The site on this Actinomycetes polyketide cyclase poses a mixed chemical problem. Small glycines and nonpolar side chains lie among exposed charges, most of them acidic, so a binder has to cover greasy surface while accommodating the polar groups around it. The starting design is a 71-residue helical minibinder. All structures and binding effects described here are predicted by computation; none has been measured in a laboratory.

Target sequence: MARRDLVTGATTEVTVTVDLPPERVWDLAVDVTRIGEWSPECVRAGWTSRAGAVPRAGDRFRARNRYPDGFVATVECVVTEAVRPAVFAWVVLDDARDAARPGSLWRYDLRAAGKGTVVTQTFTHGPGLTGLREGAESGLGPEVVAGRLAQLRRNMTVTLRAMAGAAGR

Starting binder sequence: MSRIEEYSEELRRLREEVERRLSGERAERVRRALDVIERFIRRIEESGDSDSNRGARGFAEFMFDVVREMI

Folding the sequences together gives this model.
């Protein structure tokens, strides 16, 4: 029986409502230098290539992520879409550094809702080589994928709630 | 105790737990997952803290969690 790729396209998302207009929420979301204030995984990030004051597709940033064992690794990211105040999306590169075949794809989608904003953050696993892909080759592939998606949902929820909390102060 | 020694000790513990608590196909599936963890540990040992082992290192802890839930 042919083995199905359980990892490419695996996806999860979180939605919260924030009591701020979409422009304000978008500006928080794209400020990669503040990611460490909300994310339980990302320690800090910074732009390495940026064409102007407002982020746009093709801009690059580097993020330092903390793994559960305390190890901190650097990942390279490329912005794929930035449409203020509705969308901010990027990919995380694997070691091949091919943005067309990334390790993962991330996006924020923002939609006005009254005086506030509905924020959805989405993770999708790309075709690239990642630790999750290696782990999914085990005899527990479905469990590994489901477990990682659940972990990501928890971390994304923490991030969005922290960002929403900081915005309201 | 070093992080690698902690991983190796936990791997041994979980291998014993599998043989004590599981059998059949479920045990075989979990054994294969433990083999993946062993490969991650070996890669970390060979590379230390270099960026070349970052996926293995971060995912060893995660894989232990998955195995614990299956036992």
């Amino acid at each position: 029986m042919a083995r199905r790729d359980l990892v490419t396209g695996a996806t999860t998302e979180v939605t919260v409502t924030v009591d701020l207009p979409p422009e304000r929420v978008w500006d928080l979301a794209v400020d990669v230098t503040r990611i460490g204030e909300w994310s339980p995984e990302c320690v800090r990030a910074g732009w390495t290539s940026r064409a102007g004051a407002v982020p746009r597709a093709g801009d690059r940033f580097r993020a330092r992520n903390r793994y559960p064992d305390g190890f901190v690794a650097t990942v390279e990211c490329v912005v794929t879409e930035a449409v203020r105040p509705a969308v901010f999306a990027w990919v995380v590169l694997d070691d091949a550094r091919d943005a067309a075949r990334p390790g993962s794809l991330w996006r924020y989608d923002l939609r006005a809702a009254g005086k506030g904003t509905v924020v959805t953050q989405t993770f999708t696993h790309g075709p690239g080589l990642t630790g999750l892909r290696e782990g999914a080759e085990s005899g527990l592939g479905p469990e590994v994928v489901a477990g990682r998606l659940a972990q990501l949902r928890r971390n994304m929820t923490v991030t969005l709630r922290a960002m929403a909390g900081a915005a309201g102060r | 105790m070093s992080r690698i020694e902690e991983y190796s000790e936990e791997l041994r513990r979980l291998r014993e737990e599998v043989e004590r608590r599981l059998s059949g196909e479920r045990a075989e599936r979990v054994r294969r997952a433990l083999d993946v963890i062993e490969r991650f540990i070996r890669r970390i040992e060979e590379s230390g803290d270099s960026d070349s082992n970052r996926g293995a290192r971060g995912f060893a802890e995660f894989m232990f969690d998955v195995v614990r839930e299956m036992i």

Mutations are always in the binder, and each mutant is built on and compared with the current lead, initially the starting design.

## Mutant 1

In E61Q+M70N, both sites lie in binder helix 3, where E61 rests on target P68 and M70 on target L140 and E143. Computed binding goes up, and the mutant becomes the current lead. Q61 stays on P68, while N70 keeps L140 and gives up E143. Removing a negative charge near an acidic surface may help, although the two effects cannot be separated.

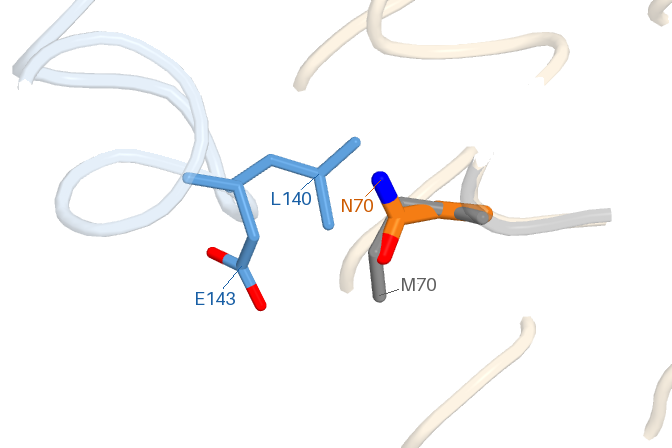
M70N beside target L140 and E143, with the old side chain gray, the new one orange and target residues blue, as in all close-ups. Dashes in these pictures mark polar contacts in a single prediction; the text follows the consensus of the predictions, so the two can differ.

## Mutant 2

R3V+G58E replaces a helix 1 arginine that hydrogen-bonds to the backbone of target D69, and a helix 3 glycine that only grazes target Y67. The mutant is predicted to bind more tightly, so both mutations are carried forward. V3 touches D69 without the hydrogen bond. E58 packs against Y67 and forms a salt bridge with target R148, gains that plausibly outweigh its proximity to the like charge of target E41.

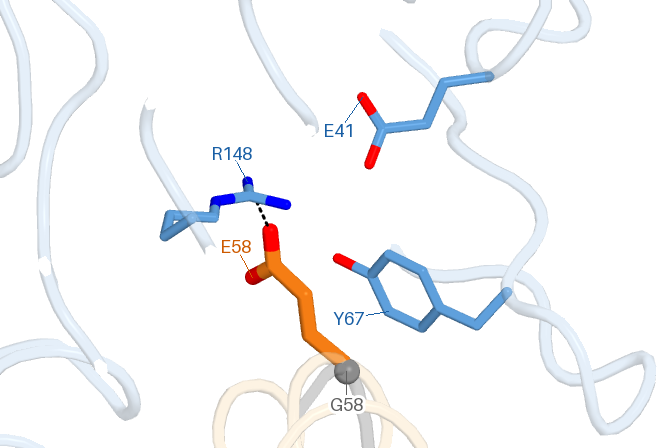
G58E with target E41, Y67 and R148.

## Mutant 3

F59Q+A60L alters neighbors in helix 3: F59 lies against target G131, L132 and R148, whereas A60 has no stable contact. This pair ranks worse and is dropped. Q59 no longer reaches R148, and L60 finds no partner. Elsewhere, binder Y7 hydrogen-bonds to target D69 as V3 leaves it. A flat aromatic ring probably covers the glycine and adjacent aliphatic groups better than an amide does.

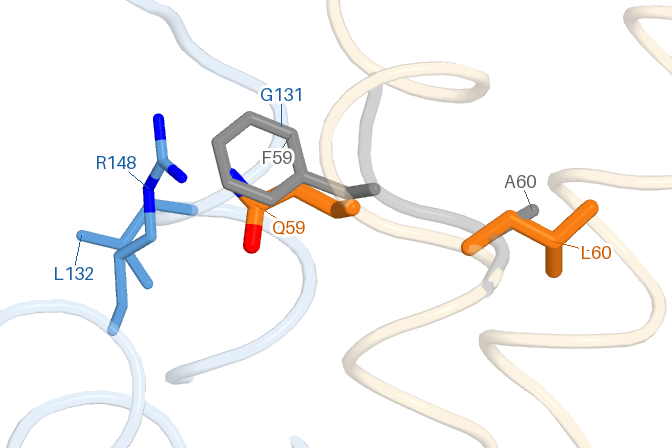
F59Q+A60L with target G131, L132 and R148.

## Mutant 4

G48L+F62Y changes a loop glycine with no steady target contact and a helix 3 phenylalanine seated on target V144, G147 and R148. Computed binding is essentially unchanged, and the current lead stands. Y62 retains the packing and adds hydrogen bonds to the V144 and R148 backbone; L48 engages nothing. Binder D51 gains a backbone hydrogen bond to target D95 but approaches the like charge of target D94, and binder D49 and V66 each give up some packing. Gains and losses may cancel.

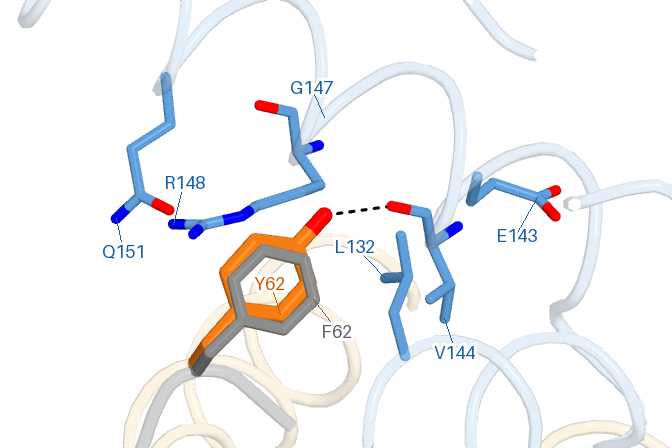
F62Y among target L132, E143, V144, G147, R148 and Q151.

## Mutant 5

Y7H+M63S involves Y7 in helix 1, which brushes target D69, and M63 in helix 3, which covers target G135 and V144. The mutant is predicted to bind much more weakly and is discarded. H7 has no lasting contact, and S63 hardly reaches V144. Serine likely leaves a gap where methionine filled the space over the glycine, though Y7H could also contribute.

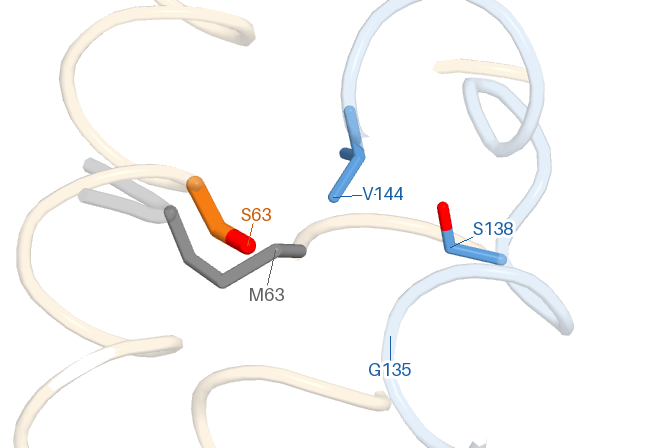
M63S with target G135, S138 and V144.

## Mutant 6

D49V+R54Y targets loop residue D49, which leans on target F71, and R54 of helix 3, which packs on target Y67, A73 and V75 and pairs with target D95. It is expected to reduce affinity and is not retained. V49 stays on F71, but Y54 lies on a different patch, target L129, T130 and G131, with hydrogen bonds to G131 and target E134. These contacts apparently do not repay the loss of the salt bridge and original packing.

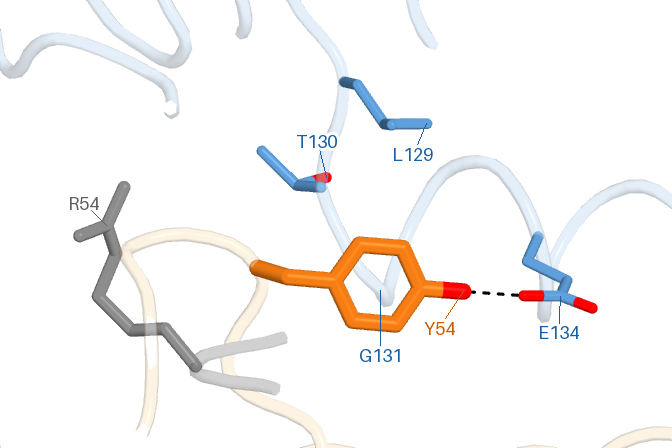
R54Y with target L129, T130, G131 and E134, the old binder laid onto the new pose.

## Mutant 7

F40Q+F59Q+F62L exchanges three phenylalanines. F40 in helix 2 contacts target G131 and E134, F59 covers target G131, L132 and R148, and F62 meets target V144, G147 and R148. Computed binding goes down, leaving the current lead in place. Q40 barely meets its former partners, Q59 loses R148, and L62 loses V144. Thinner nonpolar coverage is a likely cause, but no single mutation can be blamed.

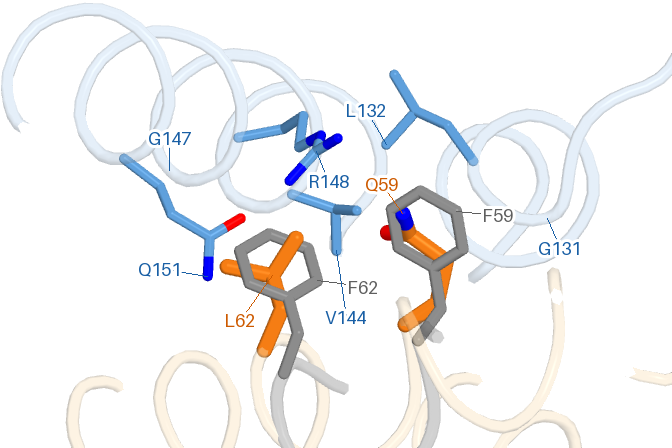
F62L and F59Q with target G131, L132, V144, G147, R148 and Q151.

## Mutant 8

In A33F+N53M, the helix 2 alanine sits against target L140 and the loop asparagine lightly touches target F71. The mutant ranks far worse and is set aside. No reliable bound arrangement emerges, so new contacts cannot be assigned. One possibility is that a phenyl ring does not fit where alanine approaches the target so closely.

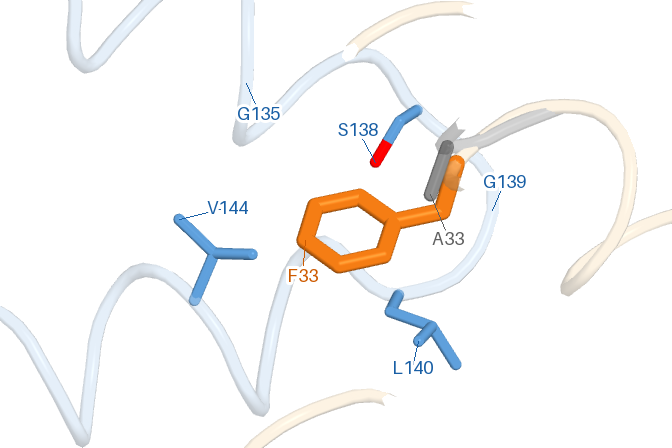
A33F near target G135, S138, G139, L140 and V144.

## Mutant 9

D49N+V67A modifies the loop aspartate on target F71 and a helix 3 valine at the fringe of target L140. Predicted affinity stays about the same, and neither mutation is adopted. N49 leaves F71 to skim target A73 and D95, while A67 remains marginal. Binder D51 again approaches target D94 and hydrogen-bonds to D95. Neither original side chain appears essential.

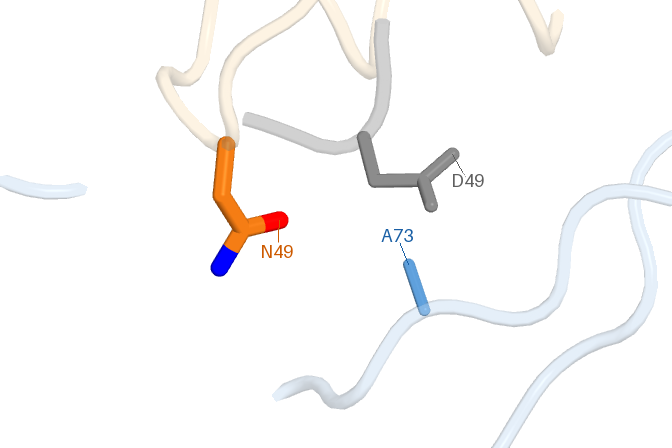
D49N with target A73, the old binder superimposed on the new pose.

## Mutant 10

G55A+E58L acts on helix 3, where G55 is in slight contact with target G131, and E58 packs on target Y67 and pairs with target R148. Computed binding falls sharply, so the current lead is kept. A55 is still only a glancing contact. L58 preserves the Y67 packing but cannot form the salt bridge, suggesting that the carboxylate matters despite nearby target E41. A cost from the added methyl at position 55 is not excluded.

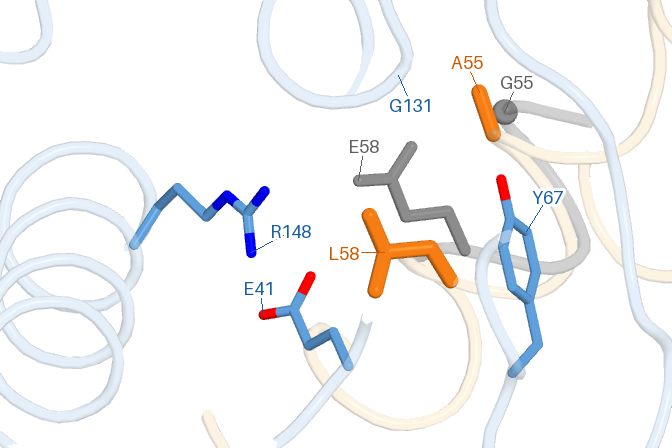
E58L and G55A with target E41, Y67, G131 and R148.

## Mutant 11

D49L+D51N neutralizes two loop aspartates, D49 on target F71 and D51 with no persistent partner. The mutant is predicted to bind worse and goes no further. L49 remains on F71, and N51 packs against target T74 and hydrogen-bonds to its backbone. Since contacts are added overall, they do not explain the decline.

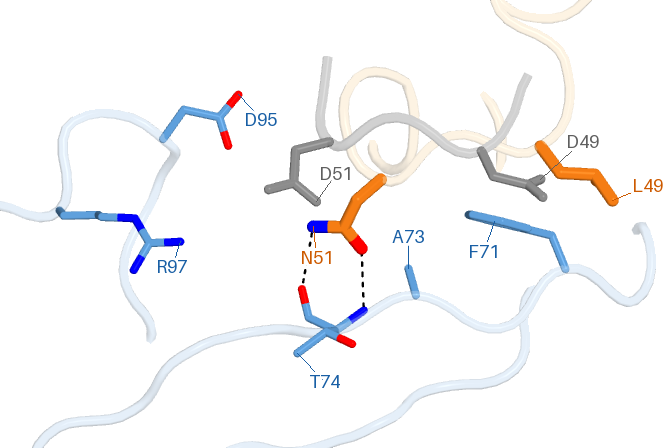
D51N and D49L with target F71, A73, T74, D95 and R97.

## Mutant 12

D49P+R57L again changes the residue on target F71, together with R57 of helix 3, which lies across target Y67 and F71 and forms a salt bridge with target D69. It is expected to reduce affinity greatly and is rejected. P49 keeps F71, but L57 retains only Y67, and the bridge from binder E58 to target R148 also disappears. The lost charge pairs probably matter, and proline may additionally constrain the loop.

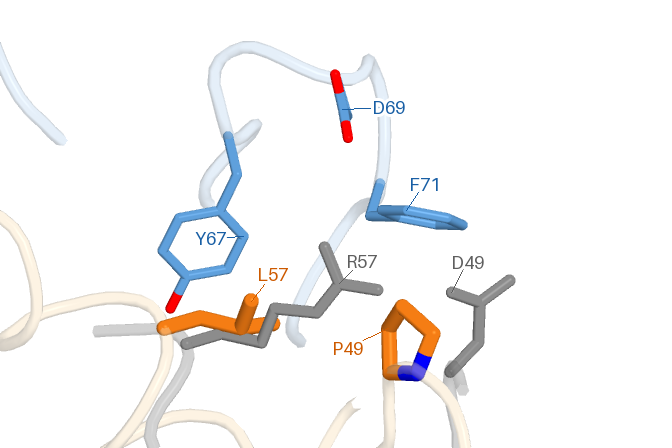
R57L and D49P with target Y67, D69 and F71.

## Mutant 13

R32K+D49S+F59Q spans helix 2, the loop and helix 3. R32 rests on target G139, D49 on target F71, and F59 on target G131, L132 and R148. This combination ranks far worse, and the current lead remains. K32 and S49 make only faint contacts, and Q59 once more misses R148. Repeated declines in mutants carrying F59Q argue for the ring, although that mutation is never tested alone.

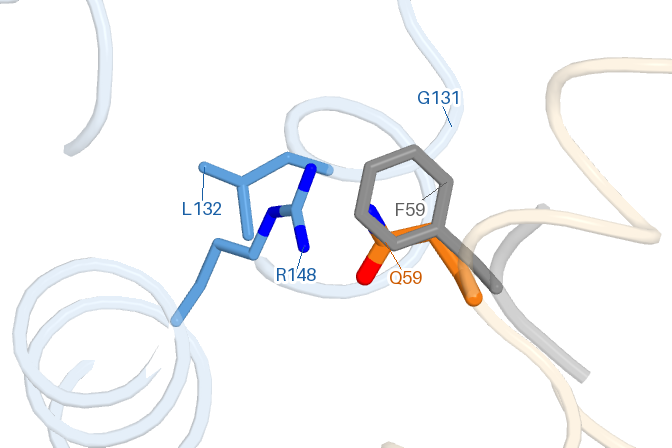
F59Q with target G131, L132 and R148.

## Mutant 14

R57F+V66I replaces the arginine that meets target Y67, F71 and D69, and a helix 3 valine nestled against target L140, E143 and V144. Predicted binding is much weaker, so neither change is kept. I66 has the same partners as valine, whereas F57 holds only F71. Binder Y7 gains a hydrogen bond to D69, but this seems a poor substitute for the salt bridge. Crowding by isoleucine is also possible.

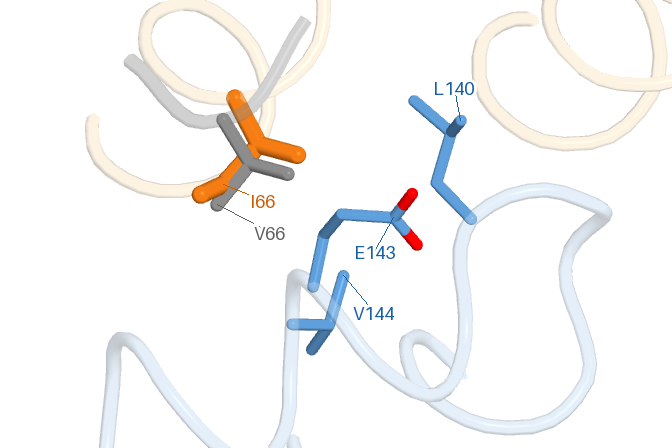
V66I with target L140, E143 and V144.

## Mutant 15

D51N+F62L+E69A combines changes at two binder acids without steady target contacts, D51 in the loop and E69 in helix 3, with one at F62, which lies on target V144, G147 and R148. The mutant is expected to enhance affinity and becomes the current lead. N51 hydrogen-bonds to the backbone of target T74, L62 keeps G147 and R148, and A69 makes no stable contact. The hydrogen bond and the reduced negative charge may both help. D51N and F62L each appeared earlier in mutants that ranked worse, so their value may depend on the accompanying mutations.

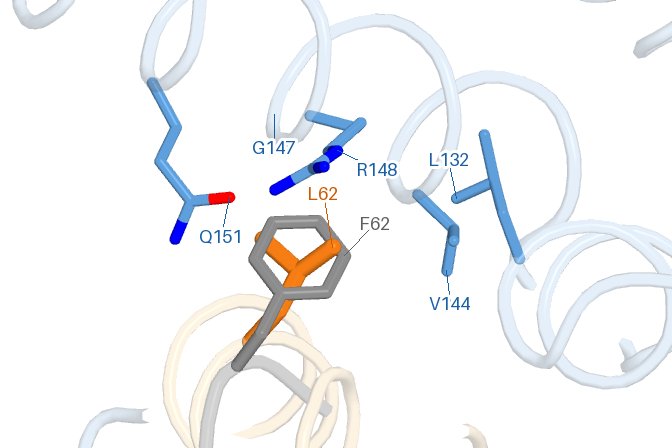
F62L with target L132, V144, G147, R148 and Q151.

## Mutant 16

R57M+L62Y+M63R changes three helix 3 positions. R57 engages target D69 and F71, L62 target G147 and R148, and M63 target G135 and V144. Computed binding drops steeply, and the mutant is abandoned. The model yields no trustworthy placement. Because tyrosine at 62 was tolerated earlier, suspicion falls on losing the D69 salt bridge and introducing a charge over the nonpolar patch at 63.

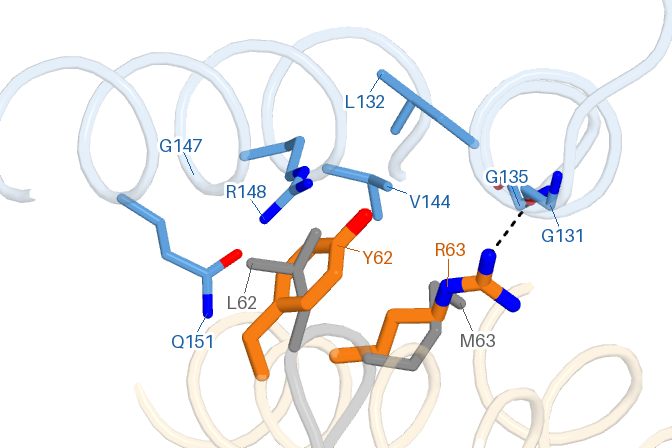
L62Y and M63R with target G131, L132, G135, V144, G147, R148 and Q151.

## Mutant 17

Y7I+R54I substitutes the tyrosine at the edge of target D69 and the arginine that packs on target Y67 and A73 while pairing with target D95. It is predicted to bind far worse and is not carried forward. I7 has no steady partner. I54 preserves the packing but not the salt bridge, and binder N51 loses its bond to target T74. Together with R54Y, this suggests that position 54 needs its charge as well as its bulk.

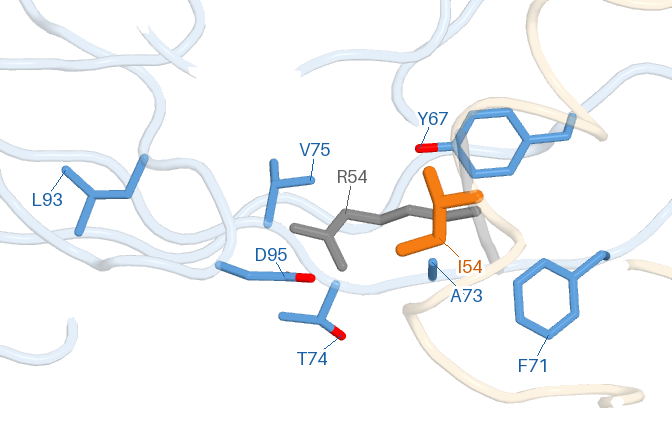
R54I with target Y67, F71, A73, T74, V75, L93 and D95.

## Mutant 18

R39H+N70G alters R39 of helix 2, which in the current lead forms a salt bridge with target E134, and N70, which touches target L140. The mutant ranks worse, so the current lead is unchanged. Neither new residue holds a contact, and binder R32 comes away from target G139. Histidine, shorter and mostly neutral, probably cannot replace arginine, and glycine may also loosen the end of the helix.

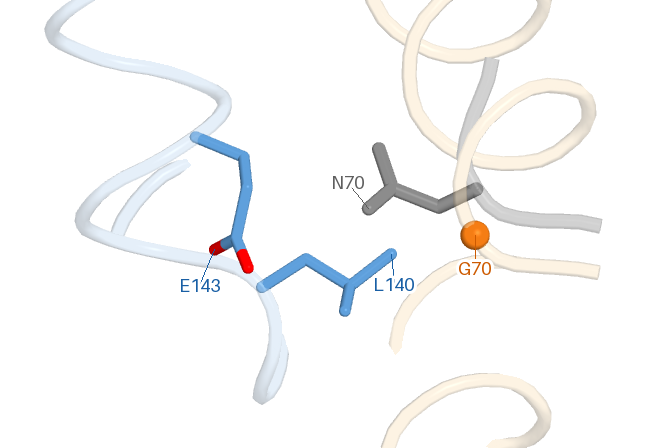
N70G with target L140 and E143.

## Final design and requirements of the site

The best design overall is mutant 15, carrying R3V+D51N+G58E+E61Q+F62L+E69A+M70N. It is predicted to bind far better than the starting design, and its interface is modelled with confidence.

Final binder sequence: MSVIEEYSEELRRLREEVERRLSGERAERVRRALDVIERFIRRIEESGDSNSNRGAREFAQLMFDVVRANI

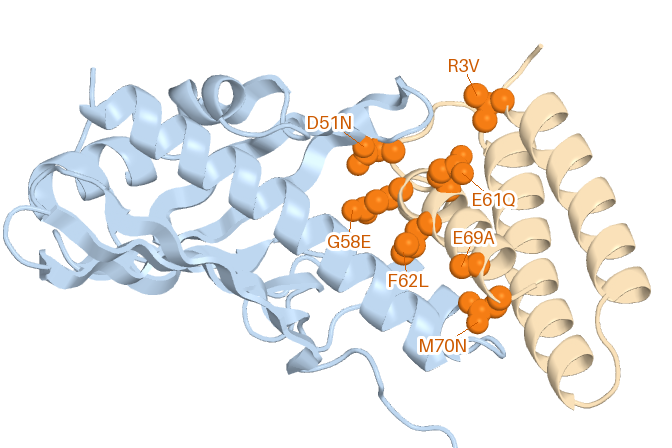
The final complex, with the target pale blue, the binder pale orange and side chains that differ from the start shown as orange spheres.

The predictions favor a nonpolar center bordered by complementary charges, although every inference rests on mutations made in combination. In the center, they favor binder F59 over target G131, L132 and R148, and binder M63 over target G135 and V144. Binder F40 covers target G131 and E134, while the compact A33 and V66 fit against target L140. Position 62 is more permissive, accommodating phenylalanine, tyrosine or leucine against target G147 and R148.

At the border, the predictions favor binder R54 facing target D95, R57 facing target D69, and E58 facing target R148, each combining a salt bridge with packing on a target aromatic residue. Binder R39 and R43 pair with target E134, and R29 with target E143. Neutral residues at binder positions 51, 61 and 69 appear to suit this acidic surface, with N51 bonding to the backbone of target T74. The changes to avoid are replacing the paired charges with uncharged side chains, putting polar or charged residues at 59 or 63, and probably adding bulk at 33.